Mutating a nanobody against a phage-related DNA binding protein

The target was a phage-related DNA binding protein from Lactobacillales.

Target sequence: MLVNLINEKKNKKITSKQIANLLNTREATISDKLNGKSRFSFDEAITIQKVFFPEYKLEYLFKHDE

Starting nanobody, numbered sequentially: QVQLVETGGGLVQAGGSLRLSCAASGSTFSDYDMGWFRQAPGKEREFVATISSSGGNTYYADSVKGRFTISRDNGKNMVYLQMHSLKPEDTAIYYCAAWDKDGFVDIFYADYWGQGTQVTVSS

The predicted pose of the binder on its target:
């Protein structure tokens, strides 16, 4: 339920596989984290922001919303 | 469980500097991502800065970039917020915050909070 991150990921056509590869983890793990079923660390969050979403604020991407 | 106690708040003139400290106790400090938030009267709590547990990755809100520096001393279980070029709009209660080693879902919902320390910047 990170709605902003999910929407911007879709808009930039960045795949869950690309994020999983960046973080050295599984796509299912990324899906769970995006849906709020498990948590991101700040190292993970900052890495995603710097590599894929440098134009967006961290607090925008990682805000729980509907 | 972690207890957080902020110190170092006070009255300072605009353009001045202040260093806030946050003492953490009760658990292994090095496991926690740490951050600072602030809340001015009549406003919502605002994200200020965060520092990761694992290597000093930092992130700052745009309103404080270039003026504030977050740091940590894992040997002393301390987090610091060094503030320079202070402005009246920086006036707020500053809260130290911690996220569990399991991470976070929402950056605005930390697992542990301090009581806060008042910073007042006079013109």
């Amino acid at each position: 339920m990170l709605v902003n991150l999910i929407n911007e990921k879709k808009n930039k056509k960045i795949t869950s596989k690309q994020i999983a590869n960046l973080l050295n983890t599984r796509e299912a793990t990324i899906s769970d984290k995006l849906n709020g079923k498990s948590r991101f660390s700040f190292d993970e969050a900052i890495t995603i922001q710097k590599v894929f979403f440098p134009e967006y604020k961290l607090e925008y991407l990682f805000k729980h919303d509907e | 469980q972690v207890q957080l106690v902020e110190t170092g708040g006070g009255l300072v003139q605009a353009g001045g500097s202040l260093r806030l400290s946050c003492a953490a106790s009760g658990s292994t400090f090095s496991d926690y991502d740490m951050g600072w938030f602030r809340q001015a009267p009549g406003k919502e709590r605002e994200f200020v800065a965060t520092i990761s547990s694992s290597g000093g990755n930092t992130y700052y809100a745009d309103s404080v970039k270039g003026r504030f520096t977050i740091s940590r001393d894992n040997g002393k279980n301390m987090v610091y917020l060094q503030m320079h070029s202070l402005k009246p709009e920086d006036t707020a209660i500053y809260y130290c915050a911690a996220w569990d080693k399991d991470g976070f879902v929402d950056i605005f919902y930390a697992d542990y909070w301090g009581q806060g320390t008042q910073v007042t910047v006079s013109s």

Nobody measured binding here; every structure and outcome came from computational prediction.

Trial 1. We began with p.Trp99His + p.Val105Ser + p.Ile107Leu, all in CDR3. Trp99 had rested on target Phe42, Val105 on Arg39, and Ile107 on Phe42, Leu58 and Glu59, with a backbone hydrogen bond to Phe62. My guess, from the prediction, was that binding hardly changed. All three contacts thinned, but binder Ser52 and Tyr59 reached target Phe42, perhaps compensating. We kept the starting design.

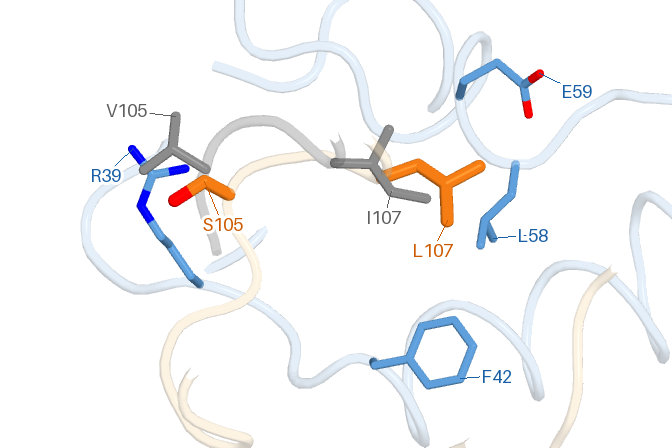
Here p.Val105Ser and p.Ile107Leu appear near target Arg39, Phe42, Leu58 and Glu59, with the old binder overlaid on the new pose, old side chains gray, new ones orange and target residues blue. Dashes in these pictures mark polar contacts in a single prediction; the text counts only contacts that most of the models share.

Trial 2. Next came p.Tyr59Lys + p.Asp106Thr. Tyr59, in CDR2, had lain against target Ile46 and Leu58; it hydrogen-bonded to Leu58's backbone, as Asp106 did to His64's. The variant's predicted binding fell far below the best design so far. No reliable pose emerged, possibly because charged lysine suited that hydrophobic patch poorly.

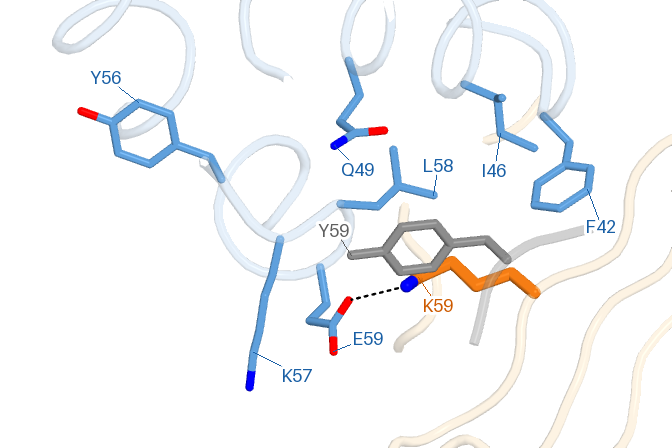
The p.Tyr59Lys site, with target Ile46, Leu58 and Glu59.

Trial 3. We tried p.Asp33Glu + p.Tyr59Phe. Asp33, in CDR1, had touched target Phe42 and hydrogen-bonded to its backbone, while Tyr59 covered Ile46 and Leu58. With these in place, the binder was predicted to underperform, and its pose was uncertain. Phenylalanine lacks the hydroxyl that probably bonded to target Leu58, though the longer glutamate could also have been responsible.

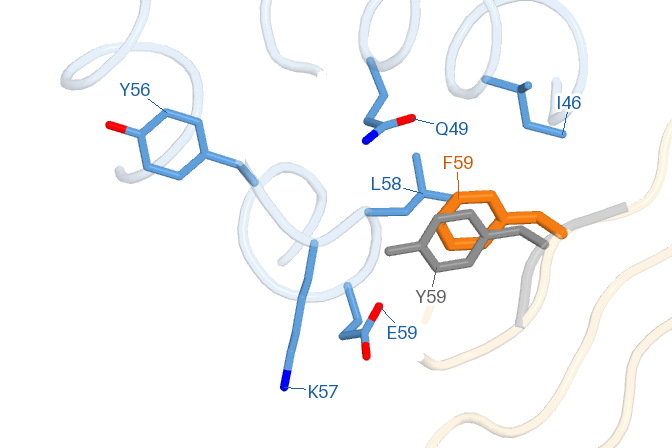
The p.Tyr59Phe site, with target Ile46 and Leu58.

Trial 4. In p.Asp33Ile + p.Tyr59Ile + p.Phe108Asp, the old residues had touched target Phe42, the Ile46 and Leu58 patch, and Glu59, respectively. Against the best design so far, the mutations sharply lowered predicted affinity. The pose was unresolved; lost hydrogen bonds or an acid beside target Glu59 might explain it.

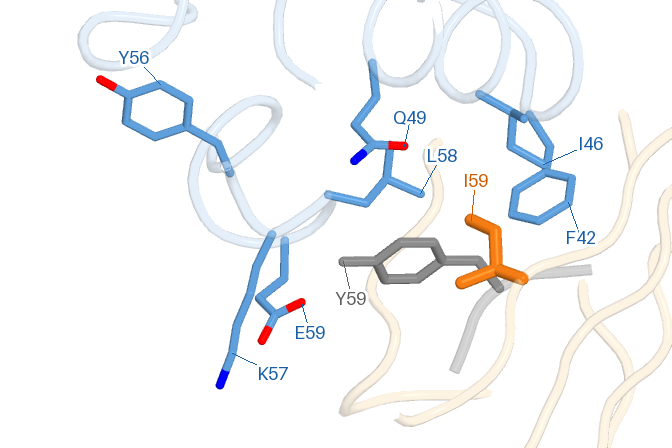
The p.Tyr59Ile site, with target Phe42, Ile46 and Leu58.

Trial 5. Then came p.Thr58Met + p.Phe108Trp. Thr58, in CDR2, had grazed target Ile46, and Phe108, in CDR3, had leaned on Glu59. For this entry, predicted binding stayed about level. Trp108 hydrogen-bonded to target Glu59's backbone and reached Lys63, but lost packing at binder positions 104 and 107 may have offset that. Neither mutation was kept.

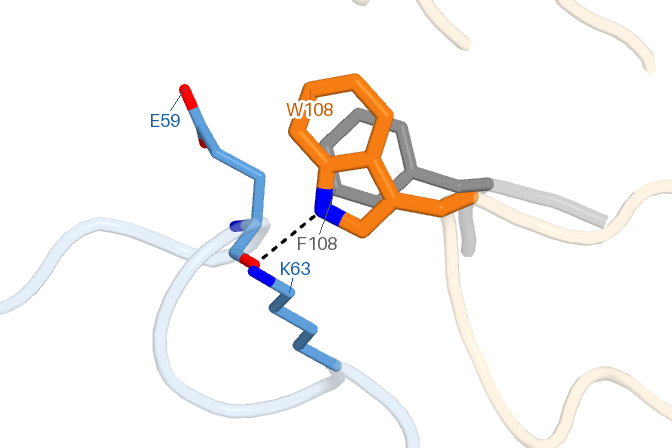
The p.Phe108Trp site, with target Glu59 and Lys63.

Trial 6. Consider p.Ser52Trp + p.Asp102Gln + p.Phe104Met. Ser52 had hydrogen-bonded to target Asp43, and Asp102 had brushed Arg39. Phe104 had nestled among target Phe40, Ser41, Phe42, Ala45 and Phe62. This binder roughly matched the best design so far in predicted binding, and was set aside. Met104 touched less but kept a backbone bond to target Phe40, while Trp52 added packing against Phe42 and Ile46, plausibly an even trade.

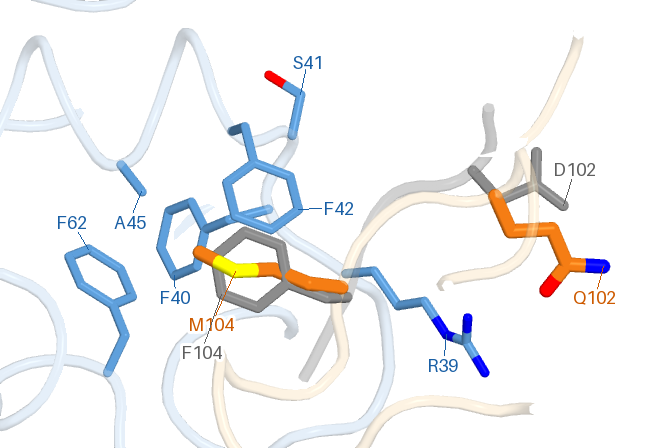
The p.Phe104Met and p.Asp102Gln sites, with target Arg39, Phe40, Phe42 and Phe62.

Trial 7. The pair p.Ser54Asn + p.Tyr59Val replaced CDR2 residues that had hydrogen-bonded to target Asp43 and Leu58, respectively. My reading of the prediction was that binding weakened. No dependable pose formed, and valine was probably too short to do tyrosine's job.

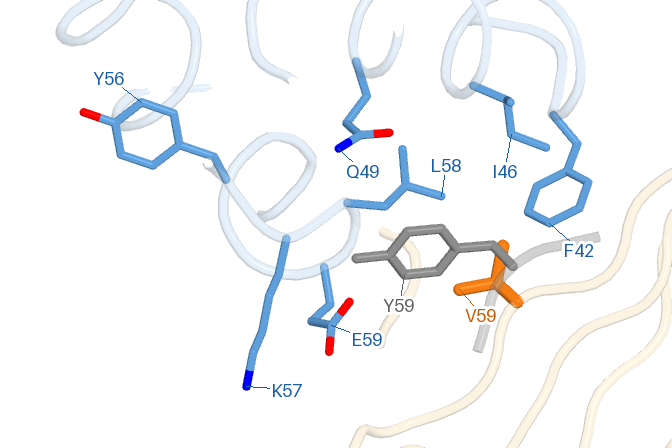
The p.Tyr59Val site, with target Ile46 and Leu58.

Trial 8. We combined p.Asn57Gly + p.Tyr59Ile + p.Phe104Thr. Asn57 had hydrogen-bonded to target Asp43, Tyr59 had covered Ile46 and Leu58, and Phe104 had sat between Phe40 and Phe62. The variant's computed binding trailed the best design so far. Its placement was uncertain, perhaps because three interface side chains shrank together.

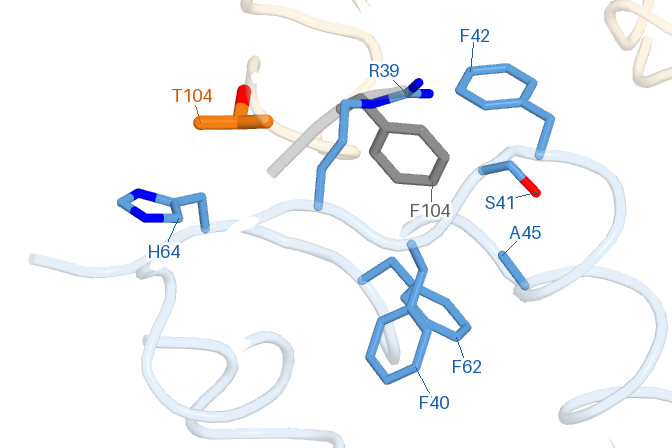
The p.Phe104Thr site, with target Phe40, Phe42, Ala45 and Phe62.

Trial 9. Next was p.Asp33Tyr + p.Thr58Phe + p.Ile107Trp. Asp33 and Ile107 had both met target Phe42, while Thr58 skimmed Ile46. With these aromatics in place, the binder was expected to do worse. Crowding was conceivable, but without a trustworthy pose I could not locate it.

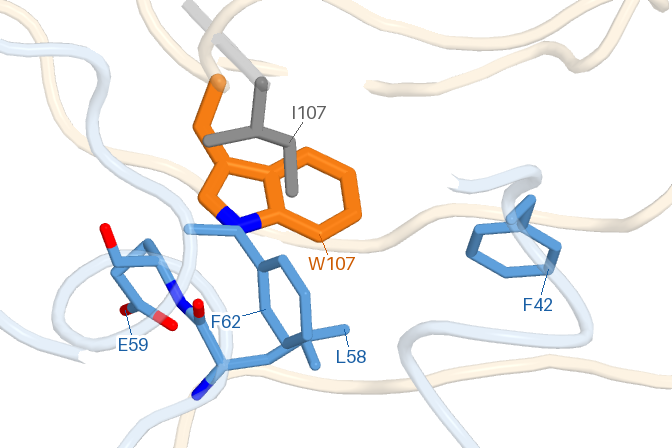
The p.Ile107Trp site, with target Phe42, Leu58, Glu59 and Phe62.

Trial 10. We tested p.Asp33Thr + p.Phe108Asn, where the old residues had contacted target Phe42 and Glu59, respectively. From the same baseline, the pair greatly raised predicted affinity and became the best design so far. Asn108 hydrogen-bonded to target Glu59's backbone. Thr33 lost its hydrogen bond but stayed against target Phe42, joined by binder Ser52 and Tyr59. Removing a charge beside that ring may have helped, though neither mutation was tested alone.

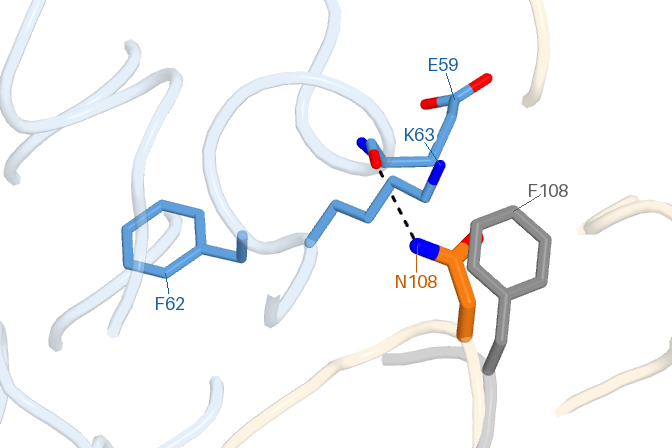
The p.Phe108Asn site, with target Glu59, Phe62 and Lys63.

Trial 11. On that design we made p.Gly103Ser + p.Phe104Trp + p.Val105Thr. Gly103's backbone had bonded to target Arg39, Phe104 had packed around Phe42 and Phe62, and Val105 had by now settled against Gly36 and His64. Here, modelled binding deteriorated badly. Ser103 and Trp104 preserved their predecessors' contacts, but Thr105 moved to target Arg39, and binder Ile107 lost its backbone bond to target Phe62. I suspected a displaced loop.

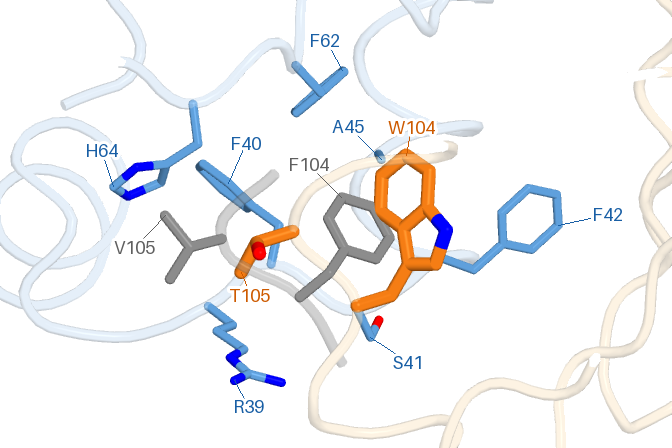
The p.Phe104Trp and p.Val105Thr sites, with target Arg39, Phe40, Phe42 and Phe62.

Trial 12. In p.Val105Thr + p.Asp111Tyr, Val105 had touched target Gly36 and His64, and Asp111, also in CDR3, had formed a salt bridge with Arg39. This binder was predicted to fall well short of the best design so far. The bridge vanished, Thr105 again shifted to target Arg39, and backbone bonds from binder Gly103 and Ile107 disappeared. The repeated shift cast suspicion on the polar threonine.

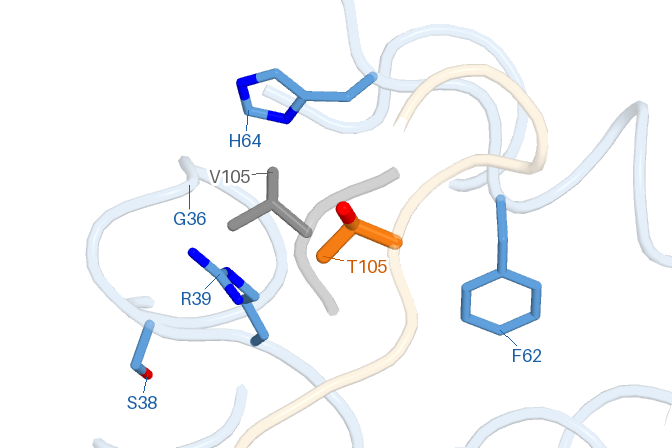
The p.Val105Thr site, with target Gly36, Arg39 and His64.

Trial 13. The mutations p.Asn57Lys + p.Asn108Phe replaced asparagines that had hydrogen-bonded to target Asp43 and Glu59's backbone, respectively. My guess from the modelling was much weaker binding. Both new residues merely rested against those partners, and lysine formed no salt bridge. Short hydrogen-bonding side chains seemed to fit these spots better.

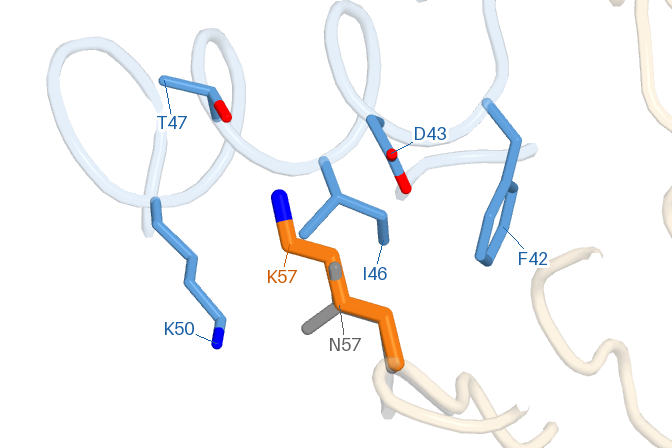
The p.Asn57Lys site, with target Phe42, Asp43 and Ile46.

Trial 14. We turned to p.Ile107Phe + p.Tyr109Glu. Ile107 had packed against target Phe42, Leu58, Glu59 and Phe62, whereas Tyr109 had no lasting partner. The variant's predicted binding surpassed the best design so far, and we carried both mutations forward. Phe107 retained most of that packing and the backbone bond to target Phe62; Glu109 made no stable contact. A ring may have filled the hydrophobic site better, but the contacts did not explain the gain.

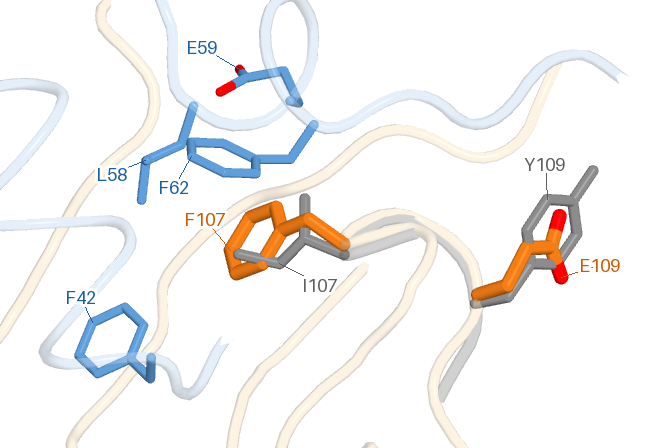
The p.Ile107Phe and p.Tyr109Glu sites, with target Phe42, Leu58, Glu59 and Phe62.

Trial 15. Then came p.Asp106Glu + p.Phe107His. Asp106 had touched target Lys63 and bonded to His64's backbone, and Phe107 had lain against Phe42, Leu58 and Glu59. With both in place, the binder did far worse in the prediction. Glu106 only grazed the target, and His107 kept just Glu59. Glutamate was probably too long, and histidine too polar.

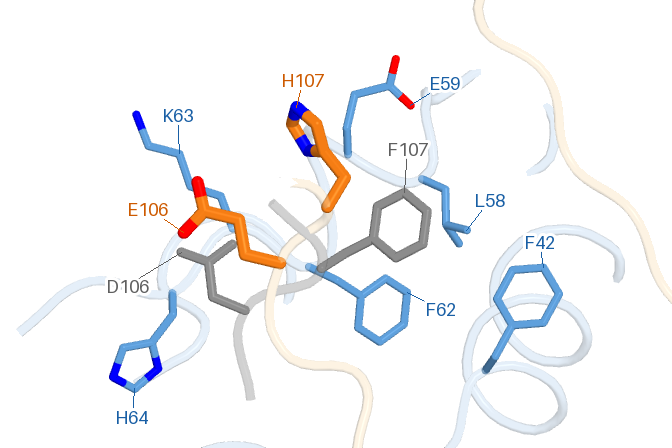
The p.Phe107His and p.Asp106Glu sites, with target Phe42, Leu58, Lys63 and His64.

Trial 16. We tried p.Val105Leu + p.Ala110Pro + p.Asp111Tyr. Val105 had touched target Gly36 and His64, Ala110 had no steady partner, and Asp111 had paired with Arg39. Relative to the best design so far, these raised predicted affinity, and all three were kept. Leu105 spanned target Gly36 and Arg39, while Pro110 and Tyr111 made no persistent contact. Binder Asp100 took over the salt bridge to Arg39, which may explain why losing Asp111 was tolerated here, unlike in trial 12.

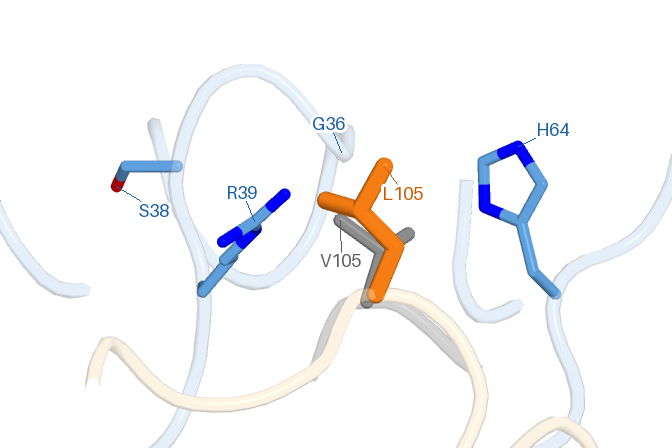
The p.Val105Leu site, with target Gly36, Arg39 and His64.

Trial 17. The pair p.Asp102Gln + p.Phe107His changed a residue that had brushed target Arg39 and one that had packed against Phe42, Leu58 and Glu59. For this entry, computed binding dropped steeply. The pose shifted, His107 lost steady contact, and binder Asp100 and Phe104 lost their bonds to target Arg39 and Phe40. Histidine was the likelier cause, since it also featured in trial 15, while Gln102 had been tolerated in trial 6.

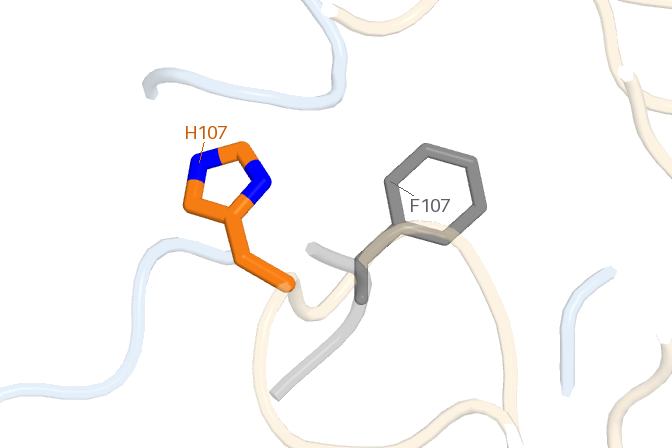
The p.Phe107His site, with the old binder overlaid on the new pose and no target residue near enough to draw.

The overall best came from trial 16 and carried p.Asp33Thr + p.Val105Leu + p.Ile107Phe + p.Phe108Asn + p.Tyr109Glu + p.Ala110Pro + p.Asp111Tyr. It was predicted to bind far better than the start, with a confidently modelled interface.

Final sequence: QVQLVETGGGLVQAGGSLRLSCAASGSTFSDYTMGWFRQAPGKEREFVATISSSGGNTYYADSVKGRFTISRDNGKNMVYLQMHSLKPEDTAIYYCAAWDKDGFLDFNEPYYWGQGTQVTVSS

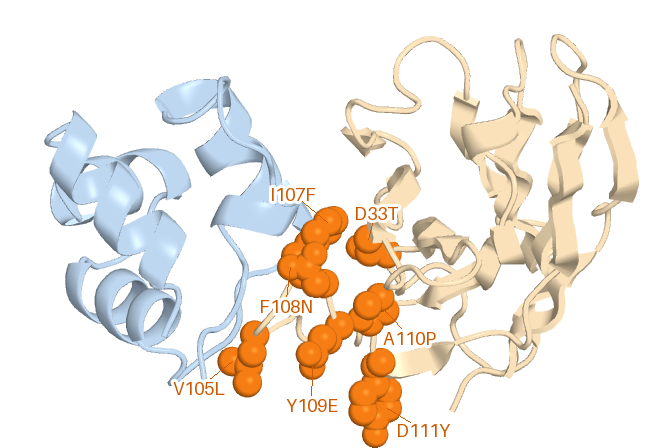
The whole final complex, with the target pale blue, the binder pale orange and side chains differing from the start as orange spheres.

So what did this target want? The predictions favored surrounding target Phe42 with binder Thr33, Thr50, Ser52, Asn57, Tyr59, Phe104 and Phe107. Binder positions 104 and 107 suited hydrophobic side chains, preferably phenylalanine, with their backbones bonded to target Phe40 and Phe62. Leucine suited position 105, and tyrosine position 59. Around that core, the predictions favored short polar residues: binder Asn57 for target Asp43, Asp106 for His64's backbone, Asn108 for Glu59's backbone, and an aspartate for Arg39.

They argued against replacing binder Tyr59, since every such variant lost a dependable pose, and against threonine at 105 or histidine at 107. Because mutations always came in combination, each of these preferences remained an inference.